Side-chain substitutions in a minibinder against Helicobacter YbeY

The target was the endoribonuclease YbeY from Helicobacter.

Target sequence: MLEFENLSKQDIESEGFEKIYHEMFSLYKPQALCMPILELLIVDSKSIQELNRIHRNQNTPTDVLSFPLEVDFTQENRQVIGSVVINIQCAKEVALKQGHSIECELQLLFIHGLLHIFGFDHERDSGEQRVQEEYWITKFNLPESLIIRSQR

Starting binder sequence: MSLEEMLEFLRALRREGVESLREKADRLKARFPGLSEEEVARIVRMEFRQYARSVREERRRARRERGEPPQ

This is the structural model for those sequences.
């Protein structure tokens, strides 16, 4: 189940993110007894940059952050699998430059962040996260994006 | 110190007008010096999420008062 919190002034529908989470969870955790809560927060650049500094001690520009939690998938009570935090200003800028909607860019960032929740790590892998991103981008009929180029 | 005491401390800072998450983290660490950097970061994030939910609920309440459907 998706818990969606929008701190931006942009009017954003949650239905697309709900579908993405449901389908990705079903693929990666087909044996789970209950679908846990994923928290999705849309925030401004200042907030996400401060979260990045606090949690990761990094001073780099950040478009998306993921905060995974441990979940016992053999339990039937609802748990929280993690949080994905997305920078609305970054999404707006990229959407404008690439010529696709803000919603498309937000969904691309959400897929990226959600793969981290499921344990993929593009900084330490041999391209496995990029393969998964391409699969989901194609499946959801989303445009190719800077996410793929920045994943190297 | 209990988690609720630390969350209430952060909520009090917000009521005083402290909006910077960095400043909240610094003040939390100063008030509760036994906390690790990871614990401080986690607790600040928890309060930020609670704040985000309250904004959504306030927006829903305001829409009902204007006779608009909820979002």
């Amino acid at each position: 189940m998706l818990e969606f919190e929008n701190l931006s002034k942009q009017d954003i529908e949650s239905e697309g993110f709900e579908k993405i989470y449901h389908e990705m969870f079903s693929l990666y955790k087909p044996q789970a007894l209950c679908m846990p809560i994923l928290e999705l927060l849309i925030v401004d650049s200042k907030s996400i940059q401060e979260l990045n500094r606090i949690h990761r001690n990094q001073n780099t520009p950040t478009d998306v952050l993921s905060f995974p939690l441990e979940v016992d998938f053999t339990q039937e009570n609802r748990q929280v699998i993690g949080s994905v935090v997305i920078n609305i200003q970054c999404a707006k800028e990229v959407a404008l430059k690439q010529g696709h909607s803000i919603e498309c860019e937000l969904q691309l960032l959400f897929i990226h962040g959600l793969l981290h929740i499921f344990g993929f790590d593009h900084e330490r892998d041999s391209g496995e996260q990029r393969v998964q991103e391409e699969y989901w981008i194609t499946k959801f009929n989303l445009p190719e994006s800077l996410i793929i180029r920045s994943q190297r | 110190m209990s988690l609720e005491e630390m969350l209430e401390f952060l909520r009090a800072l917000r009521r005083e007008g402290v909006e910077s998450l960095r400043e909240k983290a610094d003040r939390l660490k100063a008030r509760f010096p036994g906390l690790s950097e990871e614990e401080v970061a986690r607790i600040v994030r928890m309060e930020f999420r609670q704040y985000a939910r309250s904004v959504r609920e306030e927006r829903r309440r305001a829409r009902r008062e204007r006779g608009e459907p909820p979002q």

All structures were predicted, and every binding outcome was computed from them rather than measured.

1. The first variant carried R22L, and the predicted outcome was a large gain of affinity. Whereas the starting binder could not be placed reliably on the target, the variant rested L22, in its second helix, against target E50, R53 and I54. Removing a positive charge beside target R53 probably helped, and leucine could also lie along the nonpolar parts of these side chains. This variant became the working design.

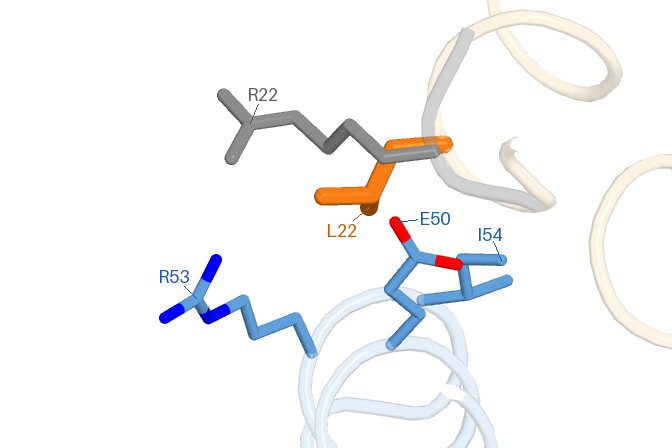
R22L beside target E50, R53 and I54, with the old side chain in gray, the new one in orange and target residues in blue. These views use one predicted model apiece and draw its polar contacts as dashes; the text follows the consensus of the predictions, so the two can differ.

2. With L21F and A41L, the binder was expected to bind far less avidly, and neither substitution was kept. Binder L21 had lain against target E50 and L51, and binder A41 against target I54 and H55, each also making a backbone hydrogen bond. The variant had no dependable binding mode, suggesting that at least one site lacked room for a larger side chain.

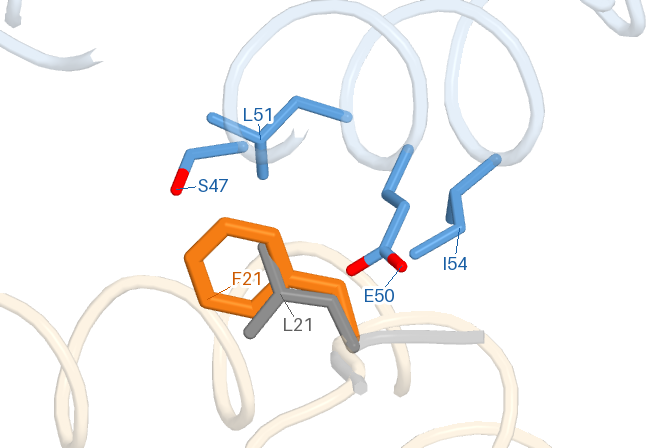
L21F with target S47, E50, L51 and I54.

3. When F48Y and R56Y were introduced into the working design, predicted binding was greatly weakened. In the binder's third helix, Y48 retained the contacts with target L7, L41, V43 and L51 and added a hydrogen bond to S47. Y56 only grazed target F4 and E5, losing the salt bridge to E5, while binder R53 gained a bridge to E5 and lost one to target E39. Either the disturbed charge pairing or a hydroxyl in a nonpolar patch could have been responsible.

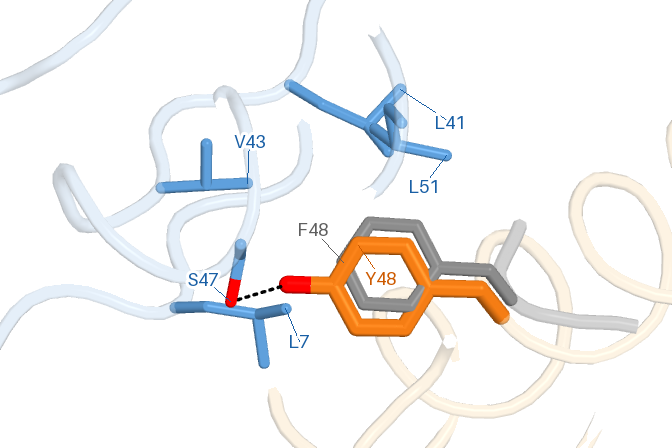
F48Y among target L7, L41, V43, S47 and L51.

4. The computed effect of F48E with R53H was a large reduction in target engagement, and no reliable complex emerged. Glutamate would have brought a charge into the hydrophobic patch covered by binder F48. Histidine, shorter and mostly neutral, was unlikely to replace the salt bridges from binder R53 to target E3 and E39. Either change might have sufficed.

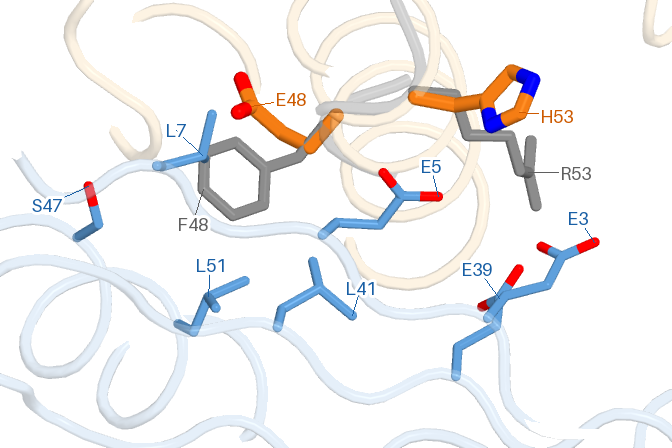
F48E and R53H laid onto the earlier design's pose, with target E3, E5, L7, E39, L41, S47 and L51.

5. Carrying L22T and P70N, the binder formed a modelled interaction that roughly matched that of the working design, which was retained. T22 exchanged the leucine's packing for a hydrogen bond to target E50, and binder R53 lost its bridge to target E39. Binder loop position 70 made no persistent contact in either form. Position 22 thus appeared to accept a small, neutral polar residue as well as leucine.

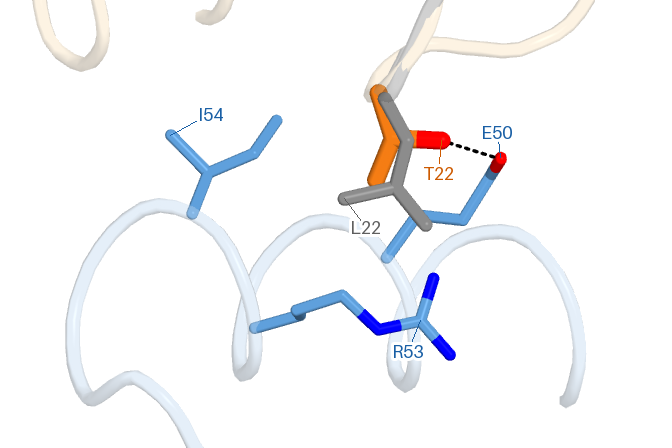
L22T beside target E50, R53 and I54.

6. Once V44P was built in, the binder was predicted to be a far looser partner. Binder V44 had only brushed target I54, so the loss of that contact hardly explained why the variant could no longer be positioned with confidence. Proline lacks the amide hydrogen needed for helical hydrogen bonding, and probably distorted the third helix, which carried much of the interface.

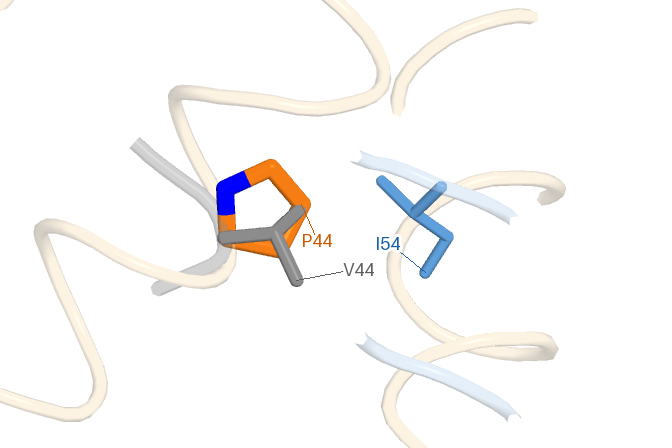
V44P next to target I54.

7. For L21Y with L22Y, the predicted outcome was a large loss of affinity. The two binder leucines had together covered E50, L51, R53 and I54 on a target helix, whereas the tyrosine variant found no well-defined placement. The rings may have been too bulky for this close approach, although their separate effects were not resolved.

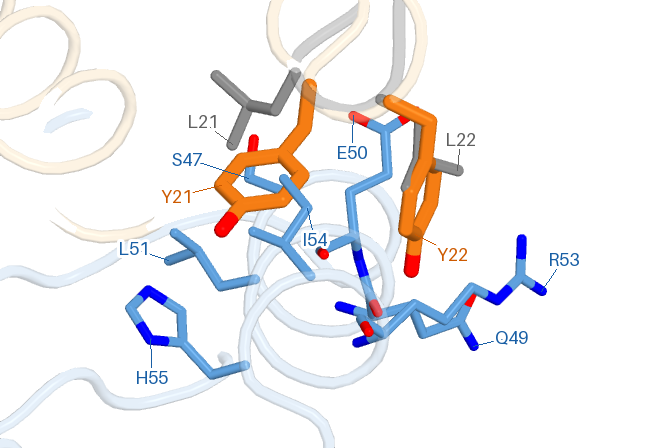
L21Y and L22Y laid onto the earlier design's pose, with target S47, Q49, E50, L51, R53, I54 and H55.

8. With A25V and R59Q, much less avid binding was expected, and the binder's position became uncertain. Binder A25 had touched target I54, and binder R59 had hydrogen-bonded to the target backbone at N6 and S8. A branched valine might have crowded the first site, or the shorter glutamine might have fallen short of the second.

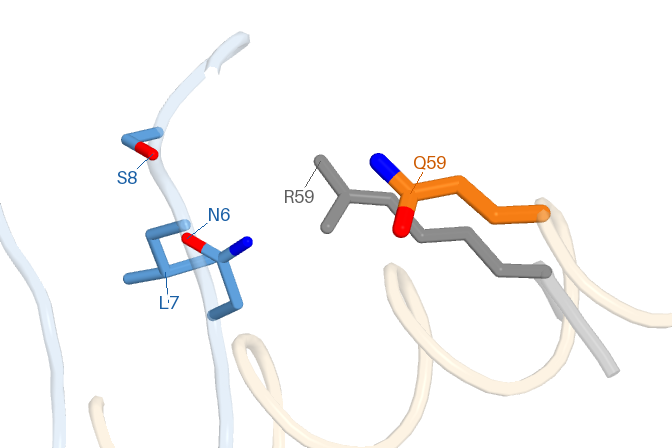
R59Q near target N6, L7 and S8.

9. When R42D and R45M were introduced, predicted binding improved, and this variant became the working design. Binder position 42 made only glancing contact with target H55 before and after. M45 stayed against target L51 and F67 but gave up the arginine's contact with H55 and hydrogen bond to S83. The contacts alone did not explain the gain; a neutral side chain may have suited this largely nonpolar site, or the lower positive charge of the binder may have helped.

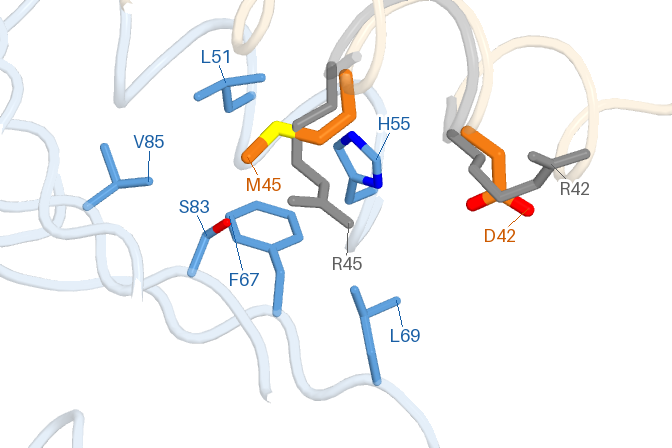
R45M and R42D with target L51, H55, F67, L69, S83 and V85.

10. The combination of A41N and M45F left computed target engagement about the same and was not adopted. F45 reached beyond target L51 and F67 to H55, S83 and V85. N41 hydrogen-bonded to the backbone of target I54 but lost the alanine's contacts with H55, and binder A25 no longer met I54. A gain at one site may have offset a loss at the other.

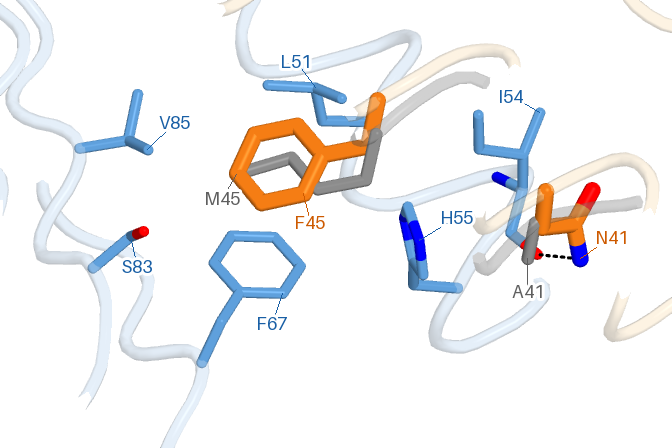
M45F and A41N with target L51, I54, H55, F67, S83 and V85.

11. Carrying A52I and V55W, the binder formed a far weaker modelled interaction than the working design, with no trustworthy orientation. Binder A52 had sat against target E5 and L7, and binder V55 against L7. Both substitutions added bulk where the third helix met the target, so crowding was a plausible cause.

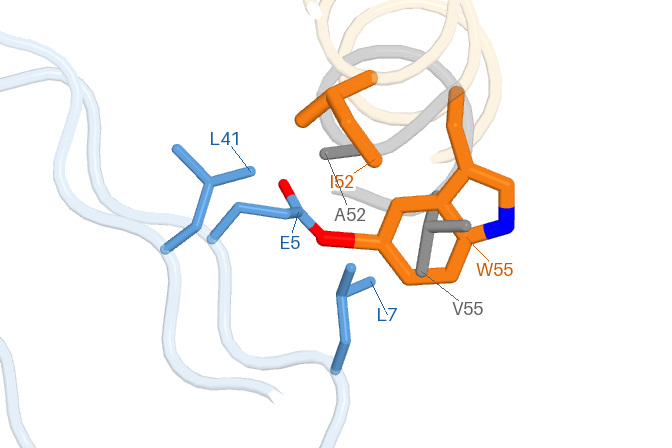
A52I and V55W beside target E5, L7 and L41.

12. With Y51R and A52F built in, the binder was predicted to be a much looser partner. Binder Y51 and A52 had both touched target L7, but the variant yielded no convincing complex. Arginine would have offered that leucine a charged neighbour in place of an aromatic face. The result was also consistent with limited room at position 52, although that position was never changed alone.

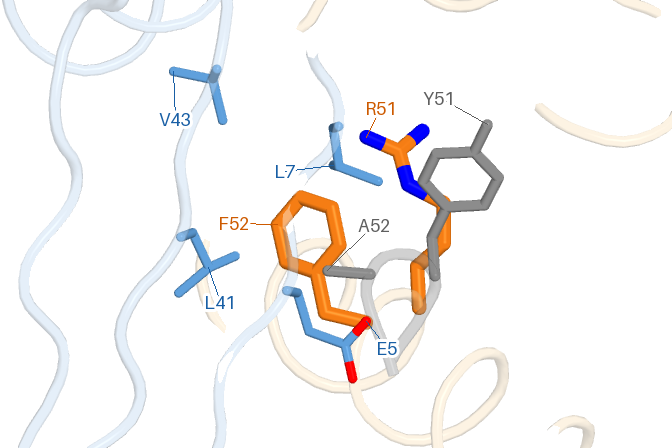
A52F and Y51R with target E5, L7, L41 and V43.

13. For L22D with A41G, the predicted outcome was a loss of affinity. D22 formed a salt bridge with target R53 and a backbone hydrogen bond to target E50, but also placed its negative charge close to that glutamate. G41 kept the backbone hydrogen bond to target H55 while losing the packing against I54 and H55. Charge repulsion, the missing methyl group or glycine's flexibility in a helix could each have outweighed the new bridge.

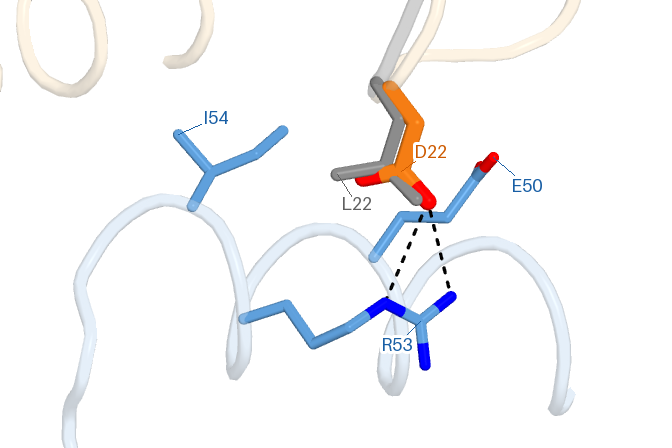
L22D beside target E50, R53 and I54.

14. With L22R and R56Q, the binder was expected to bind far less avidly. The restored R22 lay near the like charge of target R53 and lacked the leucine's contacts with E50 and I54. Q56 traded the salt bridge to target E5 for a hydrogen bond to the backbone of N6. New bridges from binder R53 to target E3 and E5, and packing of binder R49 against target E39, did not compensate. The first variant implicated R22, though Q56 may have added to the loss.

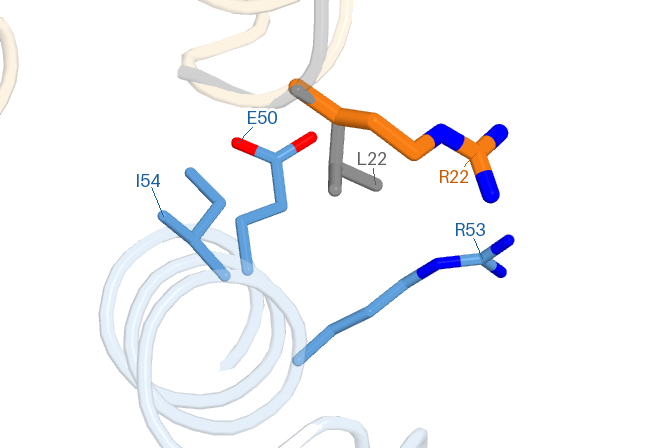
L22R beside target E50, R53 and I54.

15. When S20P was introduced into the working design, predicted binding was weakened. Binder S20, in the loop before the second helix, had hydrogen-bonded to target E50, whereas proline merely skimmed target K46 and E50. Having neither a hydroxyl nor an amide hydrogen, proline could not donate such a bond, which probably accounted for the loss.

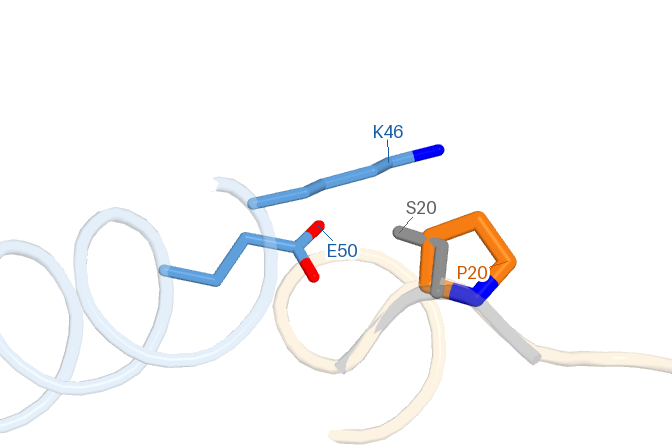
S20P near target K46 and E50.

16. The computed effect of R53Y with V55F was a large reduction in target engagement. Binder Y53 lost the arginine's salt bridge to target E39 and scarcely reached E5, while binder F55 kept the contact with target L7 and extended it to N6. Removing a positive charge from this acidic surface was a likely cost, but a penalty from the larger F55 could not be excluded.

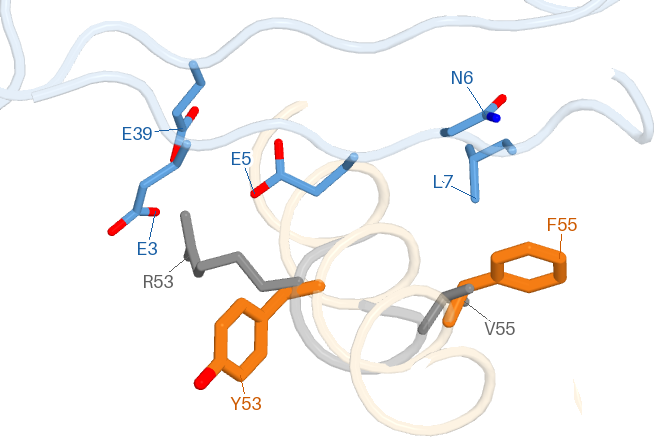
V55F and R53Y with target E3, E5, N6, L7 and E39.

17. Carrying L22V and R49N, the binder formed a weaker modelled interaction than the working design. V22 touched the same target residues as leucine. N49 replaced the salt bridge to target E39 with hydrogen bonds to E39 and S83 and contacts with E39 and L41, and binder R53 gained a bridge to target E3. The neutral contacts may have been worth less than the lost charge pair, or valine may have suited the helix less well.

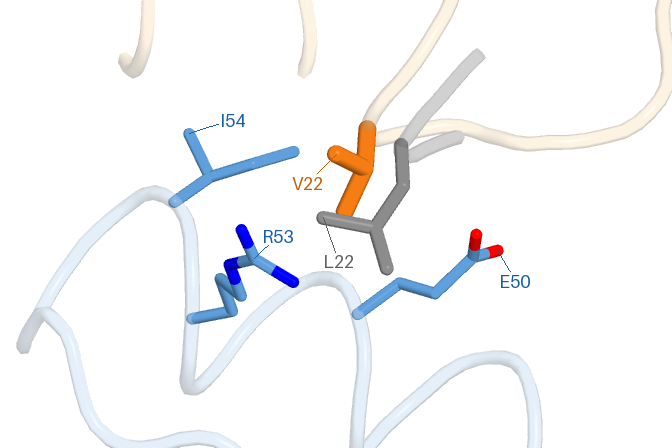
L22V beside target E50, R53 and I54.

18. Once M45F and R59K were built in, the binder was predicted to be a tighter partner, and both substitutions were kept. F45 again spread across target L51, H55, F67, S83 and V85, this time with binder A41 unchanged. K59 preserved the hydrogen bond to the backbone of target N6. Broader coverage by the ring was a reasonable explanation, but M45F was never tested alone and the lysine may have contributed.

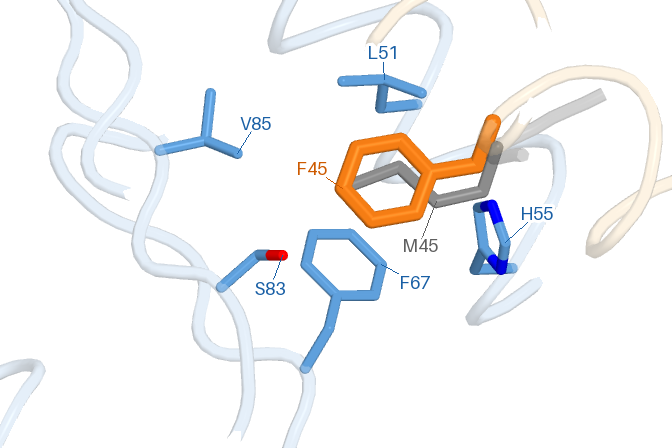
M45F among target L51, H55, F67, S83 and V85.

Variant 18 ranked highest in the series. It differed from the start by R22L, R42D, R45F and R59K, and was predicted to bind far better, through a confidently modelled interface.

Final binder sequence: MSLEEMLEFLRALRREGVESLLEKADRLKARFPGLSEEEVADIVFMEFRQYARSVREEKRRARRERGEPPQ

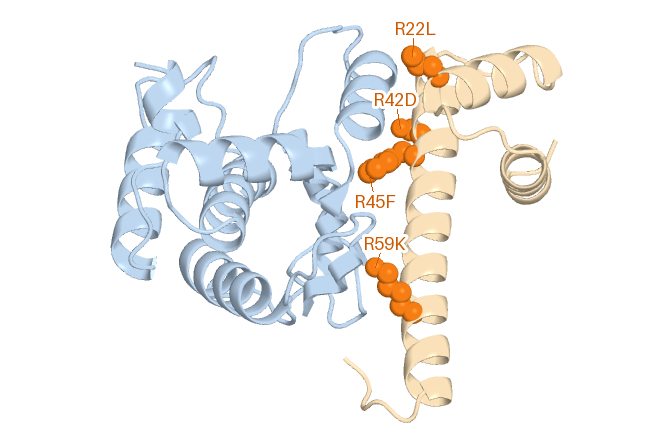
The whole final complex, with the target in pale blue, the binder in pale orange and side chains that differ from the start as orange spheres.

Overall, the predictions favored a binder with a nonpolar centre and polar margins. At the centre, binder F48 covered target L7, L41, V43 and L51, and binder F45 covered the neighbouring patch around F67. Along the target helix bearing E50 to H55, they favored a hydrogen-bond donor at binder position 20, leucine at 21, a modest uncharged residue at 22 (leucine or threonine), and alanine at 25 and 41, although asparagine at 41 was tolerated alongside F45. Binder Y51, A52 and V55 surrounded target L7. The acidic target residues E5 and E39 were best met by arginines at binder positions 49, 53 and 56, and the target backbone at N6 by lysine or arginine at 59.

The predictions most directly disfavored arginine at binder position 22 and proline at 20 or 44. On the less certain evidence of paired substitutions, they also argued against added bulk at 21, 25, 52 and 55, leucine or glycine at 41, aspartate or tyrosine at 22, polar or charged groups at 48, arginine at 51, and removal of the positive charges facing the target's glutamates.